Nanobody design against the HTH-type transcriptional regulator YybR

Target, YybR: MDLPTPPQQPGTSADCRPISQMLGRIGDKWTIMTITMLLDGPKRFNELRRAIGGISQQMLTRTLRALENDGLVSRRVYPTIPPQVEYSLTTLGKSLAEPLTQLTAWVLQNIAEVERNRSKAADSSVD

Starting nanobody, numbered sequentially along the chain: QVQLQESGGGLVQAGGSLTLSCAVSGLTSSLFAIGWFRQAPGKEREFVAAISLSDGSTYYTDSVKGRFTISRDNAKNTVFLQMNSLKPEDTAVYYCAARPRLGRRISSNEKLYPYWGQGTQVTVSS

The two are predicted to dock like this:
Amino acid sequence: MDLPTPPQQPGTSADCRPISQMLGRIGDKWTIMTITMLLDGPKRFNELRRAIGGISQQMLTRTLRALENDGLVSRRVYPTIPPQVEYSLTTLGKSLAEPLTQLTAWVLQNIAEVERNRSKAADSSVD
Amino acid sequence: QVQLQESGGGLVQAGGSLTLSCAVSGLTSSLFAIGWFRQAPGKEREFVAAISLSDGSTYYTDSVKGRFTISRDNAKNTVFLQMNSLKPEDTAVYYCAARPRLGRRISSNEKLYPYWGQGTQVTVSS
């Protein structure tokens, strides 16, 4: 007697690779910075690049493409001459911004203690 | 722990004025913004005004521009909302909230505010 295999539910599989890969993308410096700057509202490419600071055009392009592929960012093309492109968070992207904002708040609250601990560890390693 | 405590709410006649206070404690960085939101009965909570603790920049929703002023007293870690020319439509529970401020602009999206006060009632009678 052959019983049908029940469909797997998200989060019930032992395979955590897609989750780990998503967490890796979310934890990327440029990804966090891009999402953070778009929390303030839609931005054009160069506006976003200046707001982030220190990011190359190629890296921002790659970051935005990955965010679009994940459905976290959308772009809107305005019919001007030349065409103007604007990036914004999707509904899914805005839902991710909430936990990232809480994580950022934690960092801001604790960074002084973390840096102090790092200094103590470095001093203990000397000689 | 971050704590926000609103005060100064009450009953006021249309055309009157009221000052709300938000006592802020537990923030260990000036890279935060403090916002005021309000919720009228049966309506969604809406943004009113915000101020950056680092540079004092202010932002207002259109319906309160020219009537409300947000300010701060860094010595007491207090943010104020001065409300003038009050209208019955300003009747709501007013909440202060805090969020990280990493961009140049302060967001009006309440989901980006991790810390909230309990709210204070403002009632404007005609």

All structures and outcomes here are computed, and none has been confirmed by experiment.

Mutant 1 is p.Leu102Asn+p.Leu112Ile+p.Pro114Ile, all in CDR3. In the starting design, the current lead for now, binder Leu102 packs against target Thr36 and Thr104, Leu112 against Leu39 and Ala97, and Pro114 against Thr101. The mutations render the binder far less sticky in the prediction, and we drop them. No reliable pose emerges. A polar amide may be a poor substitute for leucine's hydrophobic packing, though any of the three could be responsible.

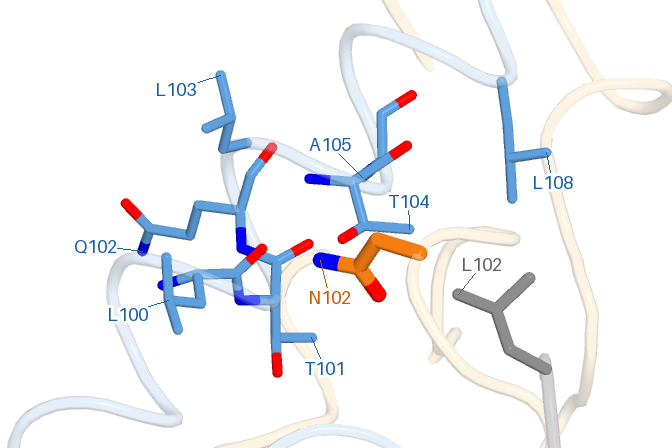
Close-up of p.Leu102Asn near target Thr101, Thr104 and Leu108, with the old side chain gray, the new one orange and target residues blue. These views use one predicted model apiece and draw its polar contacts as dashes; the text counts only contacts that most of the models share.

Mutant 2 is p.Thr28Glu+p.Leu31Ile, in CDR1. Binder Thr28 packs against target Gln109 and hydrogen-bonds to it through both backbone and side chain, while Leu31 rests on target Leu108. As modeled, the pair severely impairs binding and is set aside. The complex is too uncertain to read. Glutamate's charge may be costly here, or isoleucine may branch too near the backbone to fit Leu108.

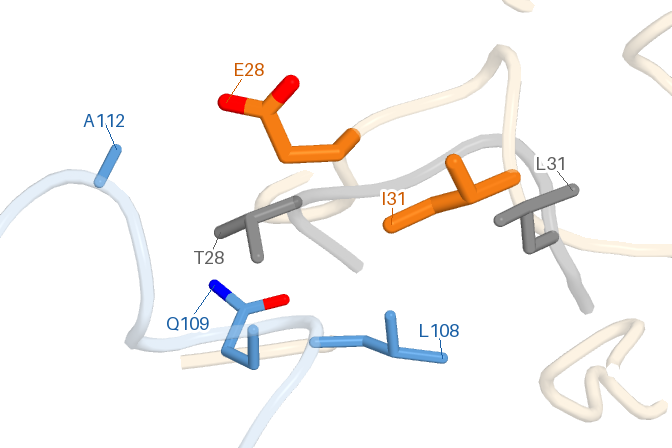
The p.Thr28Glu and p.Leu31Ile sites beside target Leu108 and Gln109.

Mutant 3 is p.Thr28Leu+p.Pro114Ile, replacing the binder threonine on target Gln109 and the proline on target Thr101. It is predicted to perform better than the starting design and becomes the current lead. Leu28 keeps the backbone hydrogen bond and the packing against Gln109, so threonine's hydroxyl looks dispensable. Ile114 reaches target Gln102 and Ala105 as well as Thr101, and covering more of that helix plausibly helps. Elsewhere some contacts lapse, but binder Ser29 meets target Leu108 and binder Ser107 hydrogen-bonds to target Asp40. Since Ile114 is acceptable here, suspicion in mutant 1 shifts toward positions 102 and 112.

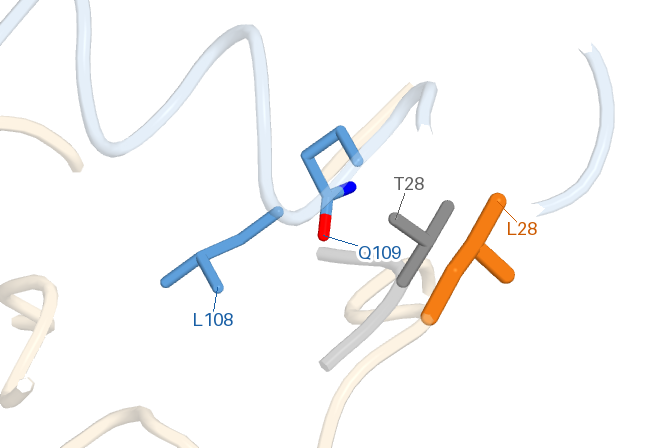
A view of p.Thr28Leu with target Leu108 and Gln109.

Mutant 4 is p.Phe32Tyr+p.Ser107Asn. Binder Phe32 lies against target Ala105, Leu108 and Gln109, and Ser107 makes the hydrogen bond to Asp40. We expect the target to be bound far more weakly than by the current lead, which stays. The model finds no convincing placement. Tyrosine's hydroxyl may lack room or a partner on this largely nonpolar patch, or the bulkier asparagine may crowd Asp40.

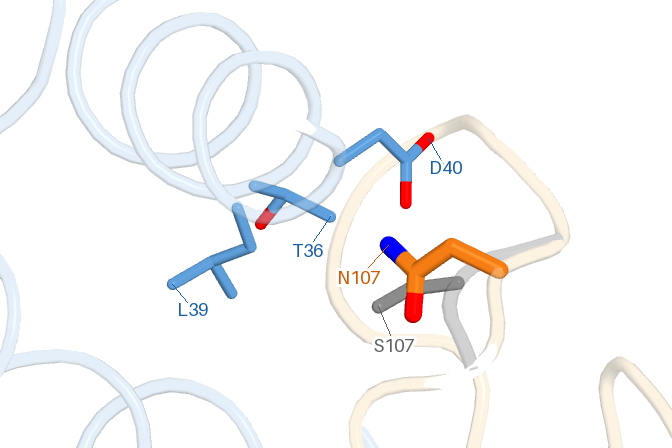
The p.Ser107Asn site with target Thr36, Leu39 and Asp40.

Mutant 5 is p.Gly26Ser+p.Leu112Val. The backbone of binder Gly26 hydrogen-bonds to target Gln109, and Leu112 now packs against target Leu39 and Thr101. Judged against the current lead, the pair confers greatly diminished predicted binding and is discarded. With no dependable pose, I can only guess that serine restricts a backbone conformation open to glycine, or that valine fills leucine's space poorly.

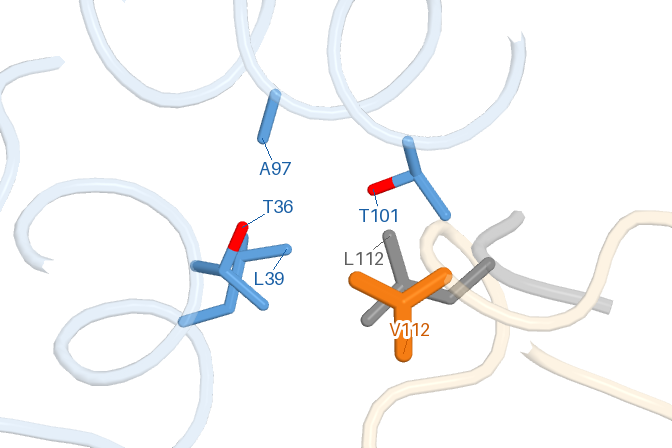
Close-up of p.Leu112Val among target Leu39, Ala97 and Thr101.

Mutant 6 is p.Leu27Phe+p.Pro100Trp+p.Leu102Met. Binder Leu27 only grazes target Gln109, Pro100 sits on target Thr101, Thr104 and Ala105, and Leu102 on Thr104. These mutations make the modeled binder much less sticky, so the current lead stands. The binder's position is unresolved. Tryptophan is my first suspect, since it puts a large ring where a compact proline lies against the helix, but the other two are not cleared.

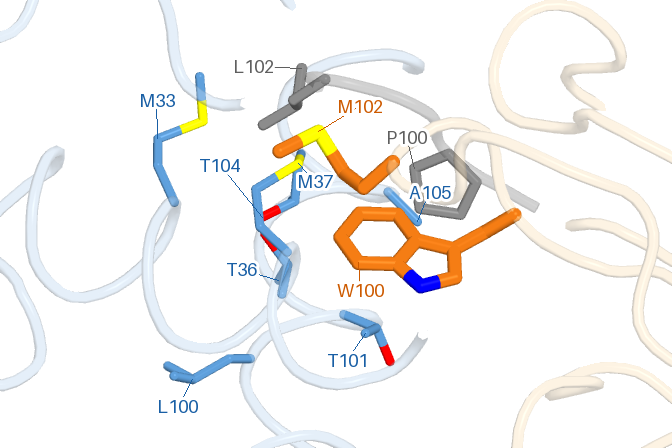
The p.Leu102Met and p.Pro100Trp sites facing target Met33, Thr101, Thr104 and Ala105.

Mutant 7 is p.Phe32Tyr+p.Leu102Ser+p.Arg104Phe. Binder Phe32 covers target Ala105, Leu108 and Gln109, Leu102 contacts target Thr104, and Arg104 just brushes target Arg50. The combination appears in the model to impair binding badly and is not kept. There is no trustworthy complex to inspect. Serine removes most of leucine's nonpolar surface, and Tyr32 recurs from mutant 4, so the loss need not come from Phe104.

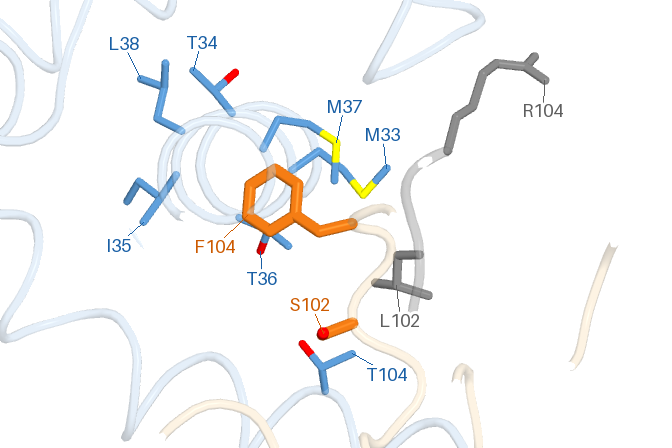
A view of p.Arg104Phe and p.Leu102Ser near target Met33, Thr36, Met37 and Thr104.

Mutant 8 is p.Leu31Tyr+p.Ser108His. Binder Leu31 packs against target Leu108, whereas binder Ser108 has no persistent contact. This mutant is predicted to outperform the current lead and replaces it. Tyr31 still lies on Leu108, perhaps offering it a broader face, and His108 makes no stable contact. Target Asp40 gains packing from binder Ile106 and loses its hydrogen bond to Ser107. These modest shifts do not clearly explain the gain.

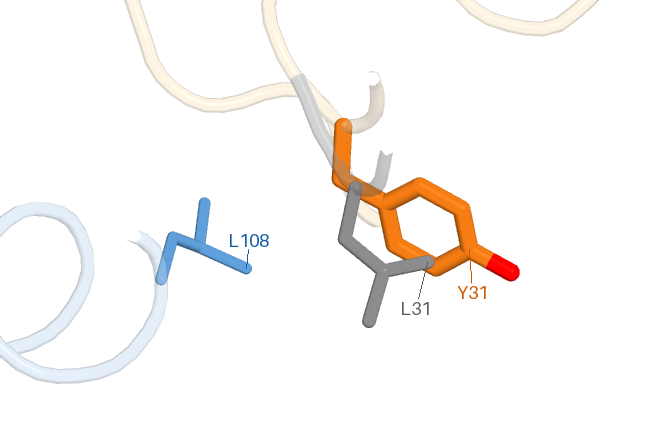
Close-up of p.Leu31Tyr with target Leu108.

Mutant 9 is p.Phe32Leu+p.Leu102Lys, altering the binder ring on target Ala105, Leu108 and Gln109 and the leucine on target Thr104. The target is expected to be bound much less well, and we keep the current lead. The prediction settles on no clear pose. Leucine cannot reproduce phenylalanine's flat face, and lysine brings a charge to a nonpolar contact, so either could be costly.

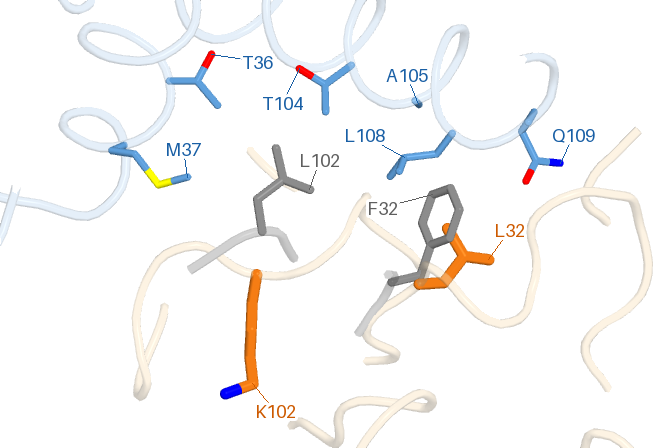
The p.Phe32Leu and p.Leu102Lys sites with target Thr104, Ala105, Leu108 and Gln109.

Mutant 10 is p.Arg104Leu+p.Arg105Pro+p.Ser107Gly. By now binder Arg104 has no lasting contact, Arg105 skims target Asp40, and Ser107 packs against Asp40 with a backbone hydrogen bond. Together the mutations confer improved predicted binding, giving a new current lead. Leu104 settles among target Met33, Thr36, Met37 and Ile52, and Pro105 packs against Met37 and Ala51. Gly107 hardly meets Asp40, which also loses Ile106 and a salt bridge from binder Arg99. However, binder His108 now packs on Asp40 with a backbone hydrogen bond, and binder Asn109 bonds to the backbone of target Leu39. The likely gain is a hydrophobic patch covered by nonpolar side chains, perhaps helped by proline and glycine reshaping the loop.

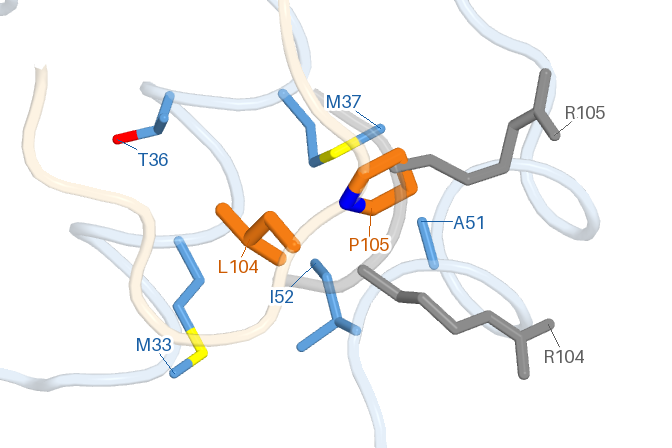
A view of p.Arg104Leu and p.Arg105Pro with target Met33, Thr36, Met37, Ala51 and Ile52.

Mutant 11 is p.Arg99Glu+p.Ile106Leu. Binder Arg99 makes only glancing contact with target Thr36, and Ile106 has no consistent partner. The pair renders the binder stickier in the prediction, and this becomes the current lead. Neither new residue holds on to the target, but binder Arg101 forms a salt bridge with target Asp40, and binder Leu102 gains target Leu108. The effect is probably indirect, through the way CDR3 arranges itself.

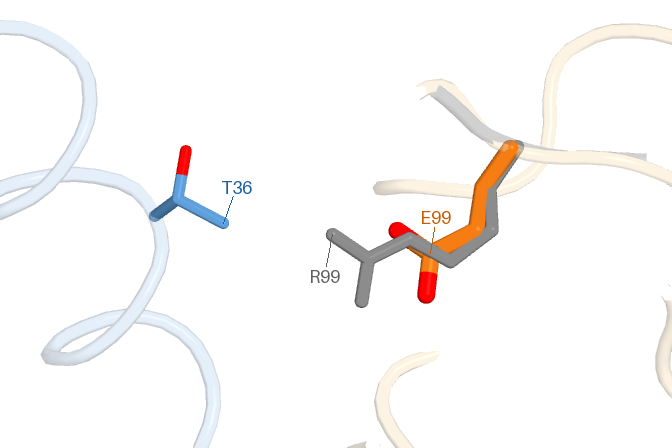
Close-up of p.Arg99Glu with target Thr36.

Mutant 12 is p.Arg101Glu+p.Leu112Phe. Binder Arg101 supplies that salt bridge to Asp40, and Leu112 packs against target Thr36 and Leu39. In the model the mutations strongly impair binding, and we leave them behind. Glu101 cannot pair with the like-charged Asp40 and merely grazes target Leu108, while Phe112 keeps Leu39 but trades Thr36 for Ala97. Binder Leu102 and Leu104 both lose target Met33, and Leu102 loses Leu108 too. Charge reversal, the larger ring or both seem to pull the loop off its hydrophobic seat.

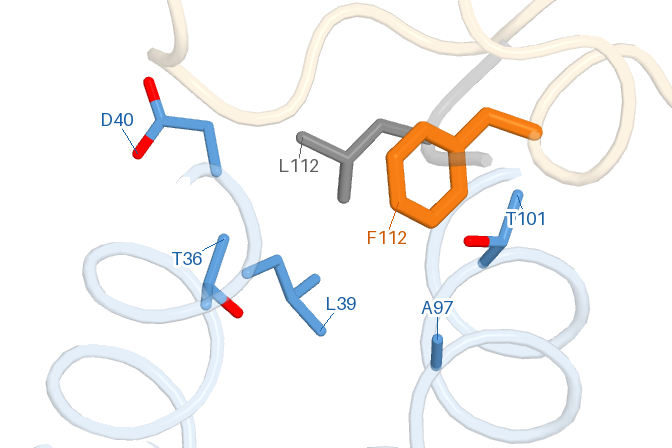
The p.Leu112Phe site among target Thr36, Leu39, Asp40 and Ala97.

Mutant 13 is p.Leu102Val+p.Tyr115Ile. Binder Leu102 spans target Met33, Thr104 and Leu108, while Tyr115 lightly touches target Ala105 and Gln109. The mutant is predicted to perform far worse than the current lead and is dropped. No pose is credible. Valine may be unable to bridge the two helices as leucine does, although Tyr115 could also support the loop's base.

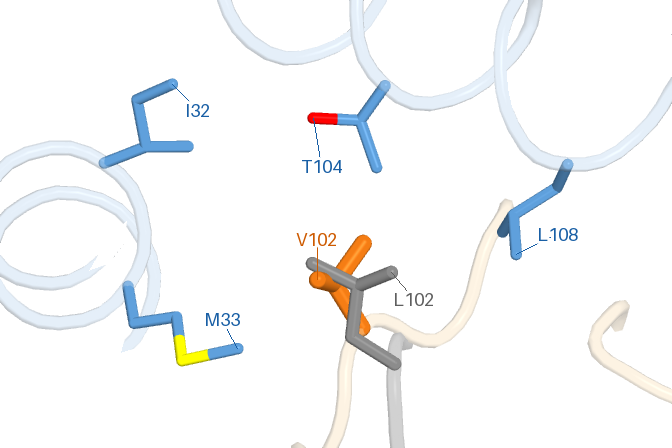
A view of p.Leu102Val with target Ile32, Met33, Thr104 and Leu108.

Mutant 14 is p.Phe32Met+p.Leu102Tyr, changing two binder residues that share target Leu108, with Phe32 also on Ala105 and Gln109, and Leu102 on Met33 and Thr104. We expect the target to be held far less tightly, so the current lead is unchanged. The docking is again uncertain. Both replacements offer nonpolar surface, which suggests that shape matters at one or both sites.

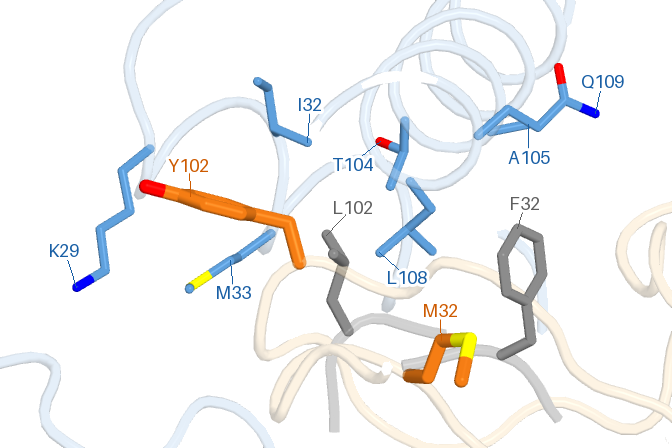
Close-up of p.Leu102Tyr and p.Phe32Met near target Met33, Thr104, Ala105 and Leu108.

Mutant 15 is p.Phe32Val+p.Leu102Ile+p.Leu112Tyr. Binder Phe32 and Leu102 again flank target Leu108, and Leu112 lies on target Thr36 and Leu39. Against the current lead, the trio confers sharply diminished predicted binding and is not retained. No well-defined complex results. Valine gives up the ring, isoleucine moves the branch point and tyrosine adds bulk, and any of these could spoil a close fit.

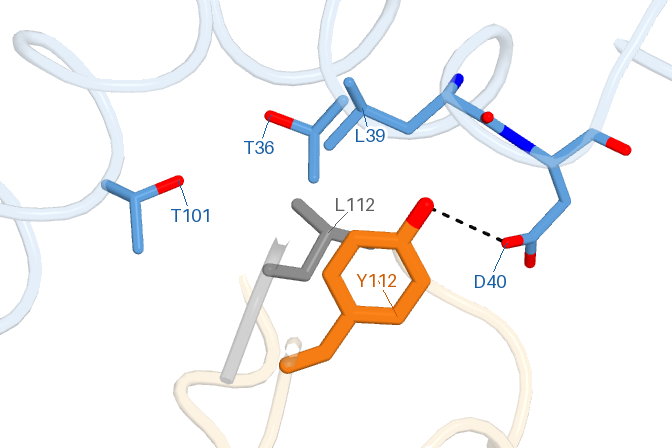
The p.Leu112Tyr site with target Thr36, Leu39, Asp40 and Thr101.

The best design overall is mutant 11, which also carries the mutations of mutants 3, 8 and 10. It has a confidently modeled interface and is predicted to bind far better than the starting nanobody.

Final sequence: QVQLQESGGGLVQAGGSLTLSCAVSGLLSSYFAIGWFRQAPGKEREFVAAISLSDGSTYYTDSVKGRFTISRDNAKNTVFLQMNSLKPEDTAVYYCAAEPRLGLPLGHNEKLYIYWGQGTQVTVSS

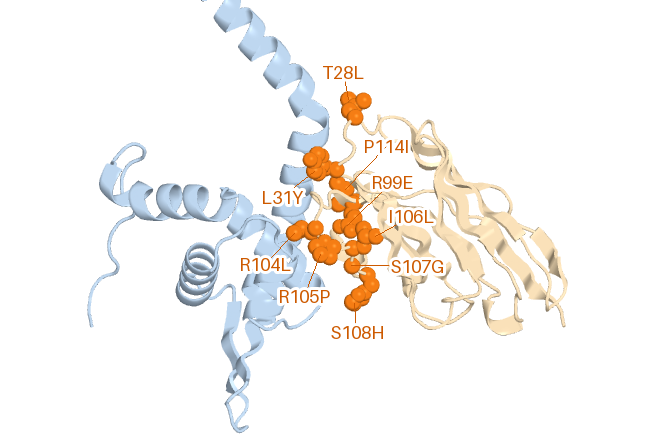
The whole final complex, with the target pale blue, the binder pale orange and side chains that differ from the start as orange spheres.

For YybR, the predictions favor close-fitting nonpolar side chains over its helices. Binder Pro100 and Ile114 cover the stretch from target Thr101 to Ala105, and binder Tyr31 and Phe32 meet target Leu108. Binder Leu102 bridges target Met33 and Leu108, Leu112 sits on target Thr36 and Leu39, and Leu104 and Pro105 cover the patch around target Met37. Polar contacts secure the edges: target Gln109 bonds to the binder backbone at Gly26 and Leu28, while target Asp40 takes a positive charge from binder Arg101 and backbone hydrogen bonds from His108 and Asn109.

The predictions argue against an acidic residue at binder position 101, great bulk at 100, and replacing Phe32, Leu102 or Leu112, even with similar hydrophobic residues. Every mutant that altered one of those three was predicted to bind far worse. Since mutations always came in combination, these are preferences inferred from a pattern, and no single one is isolated.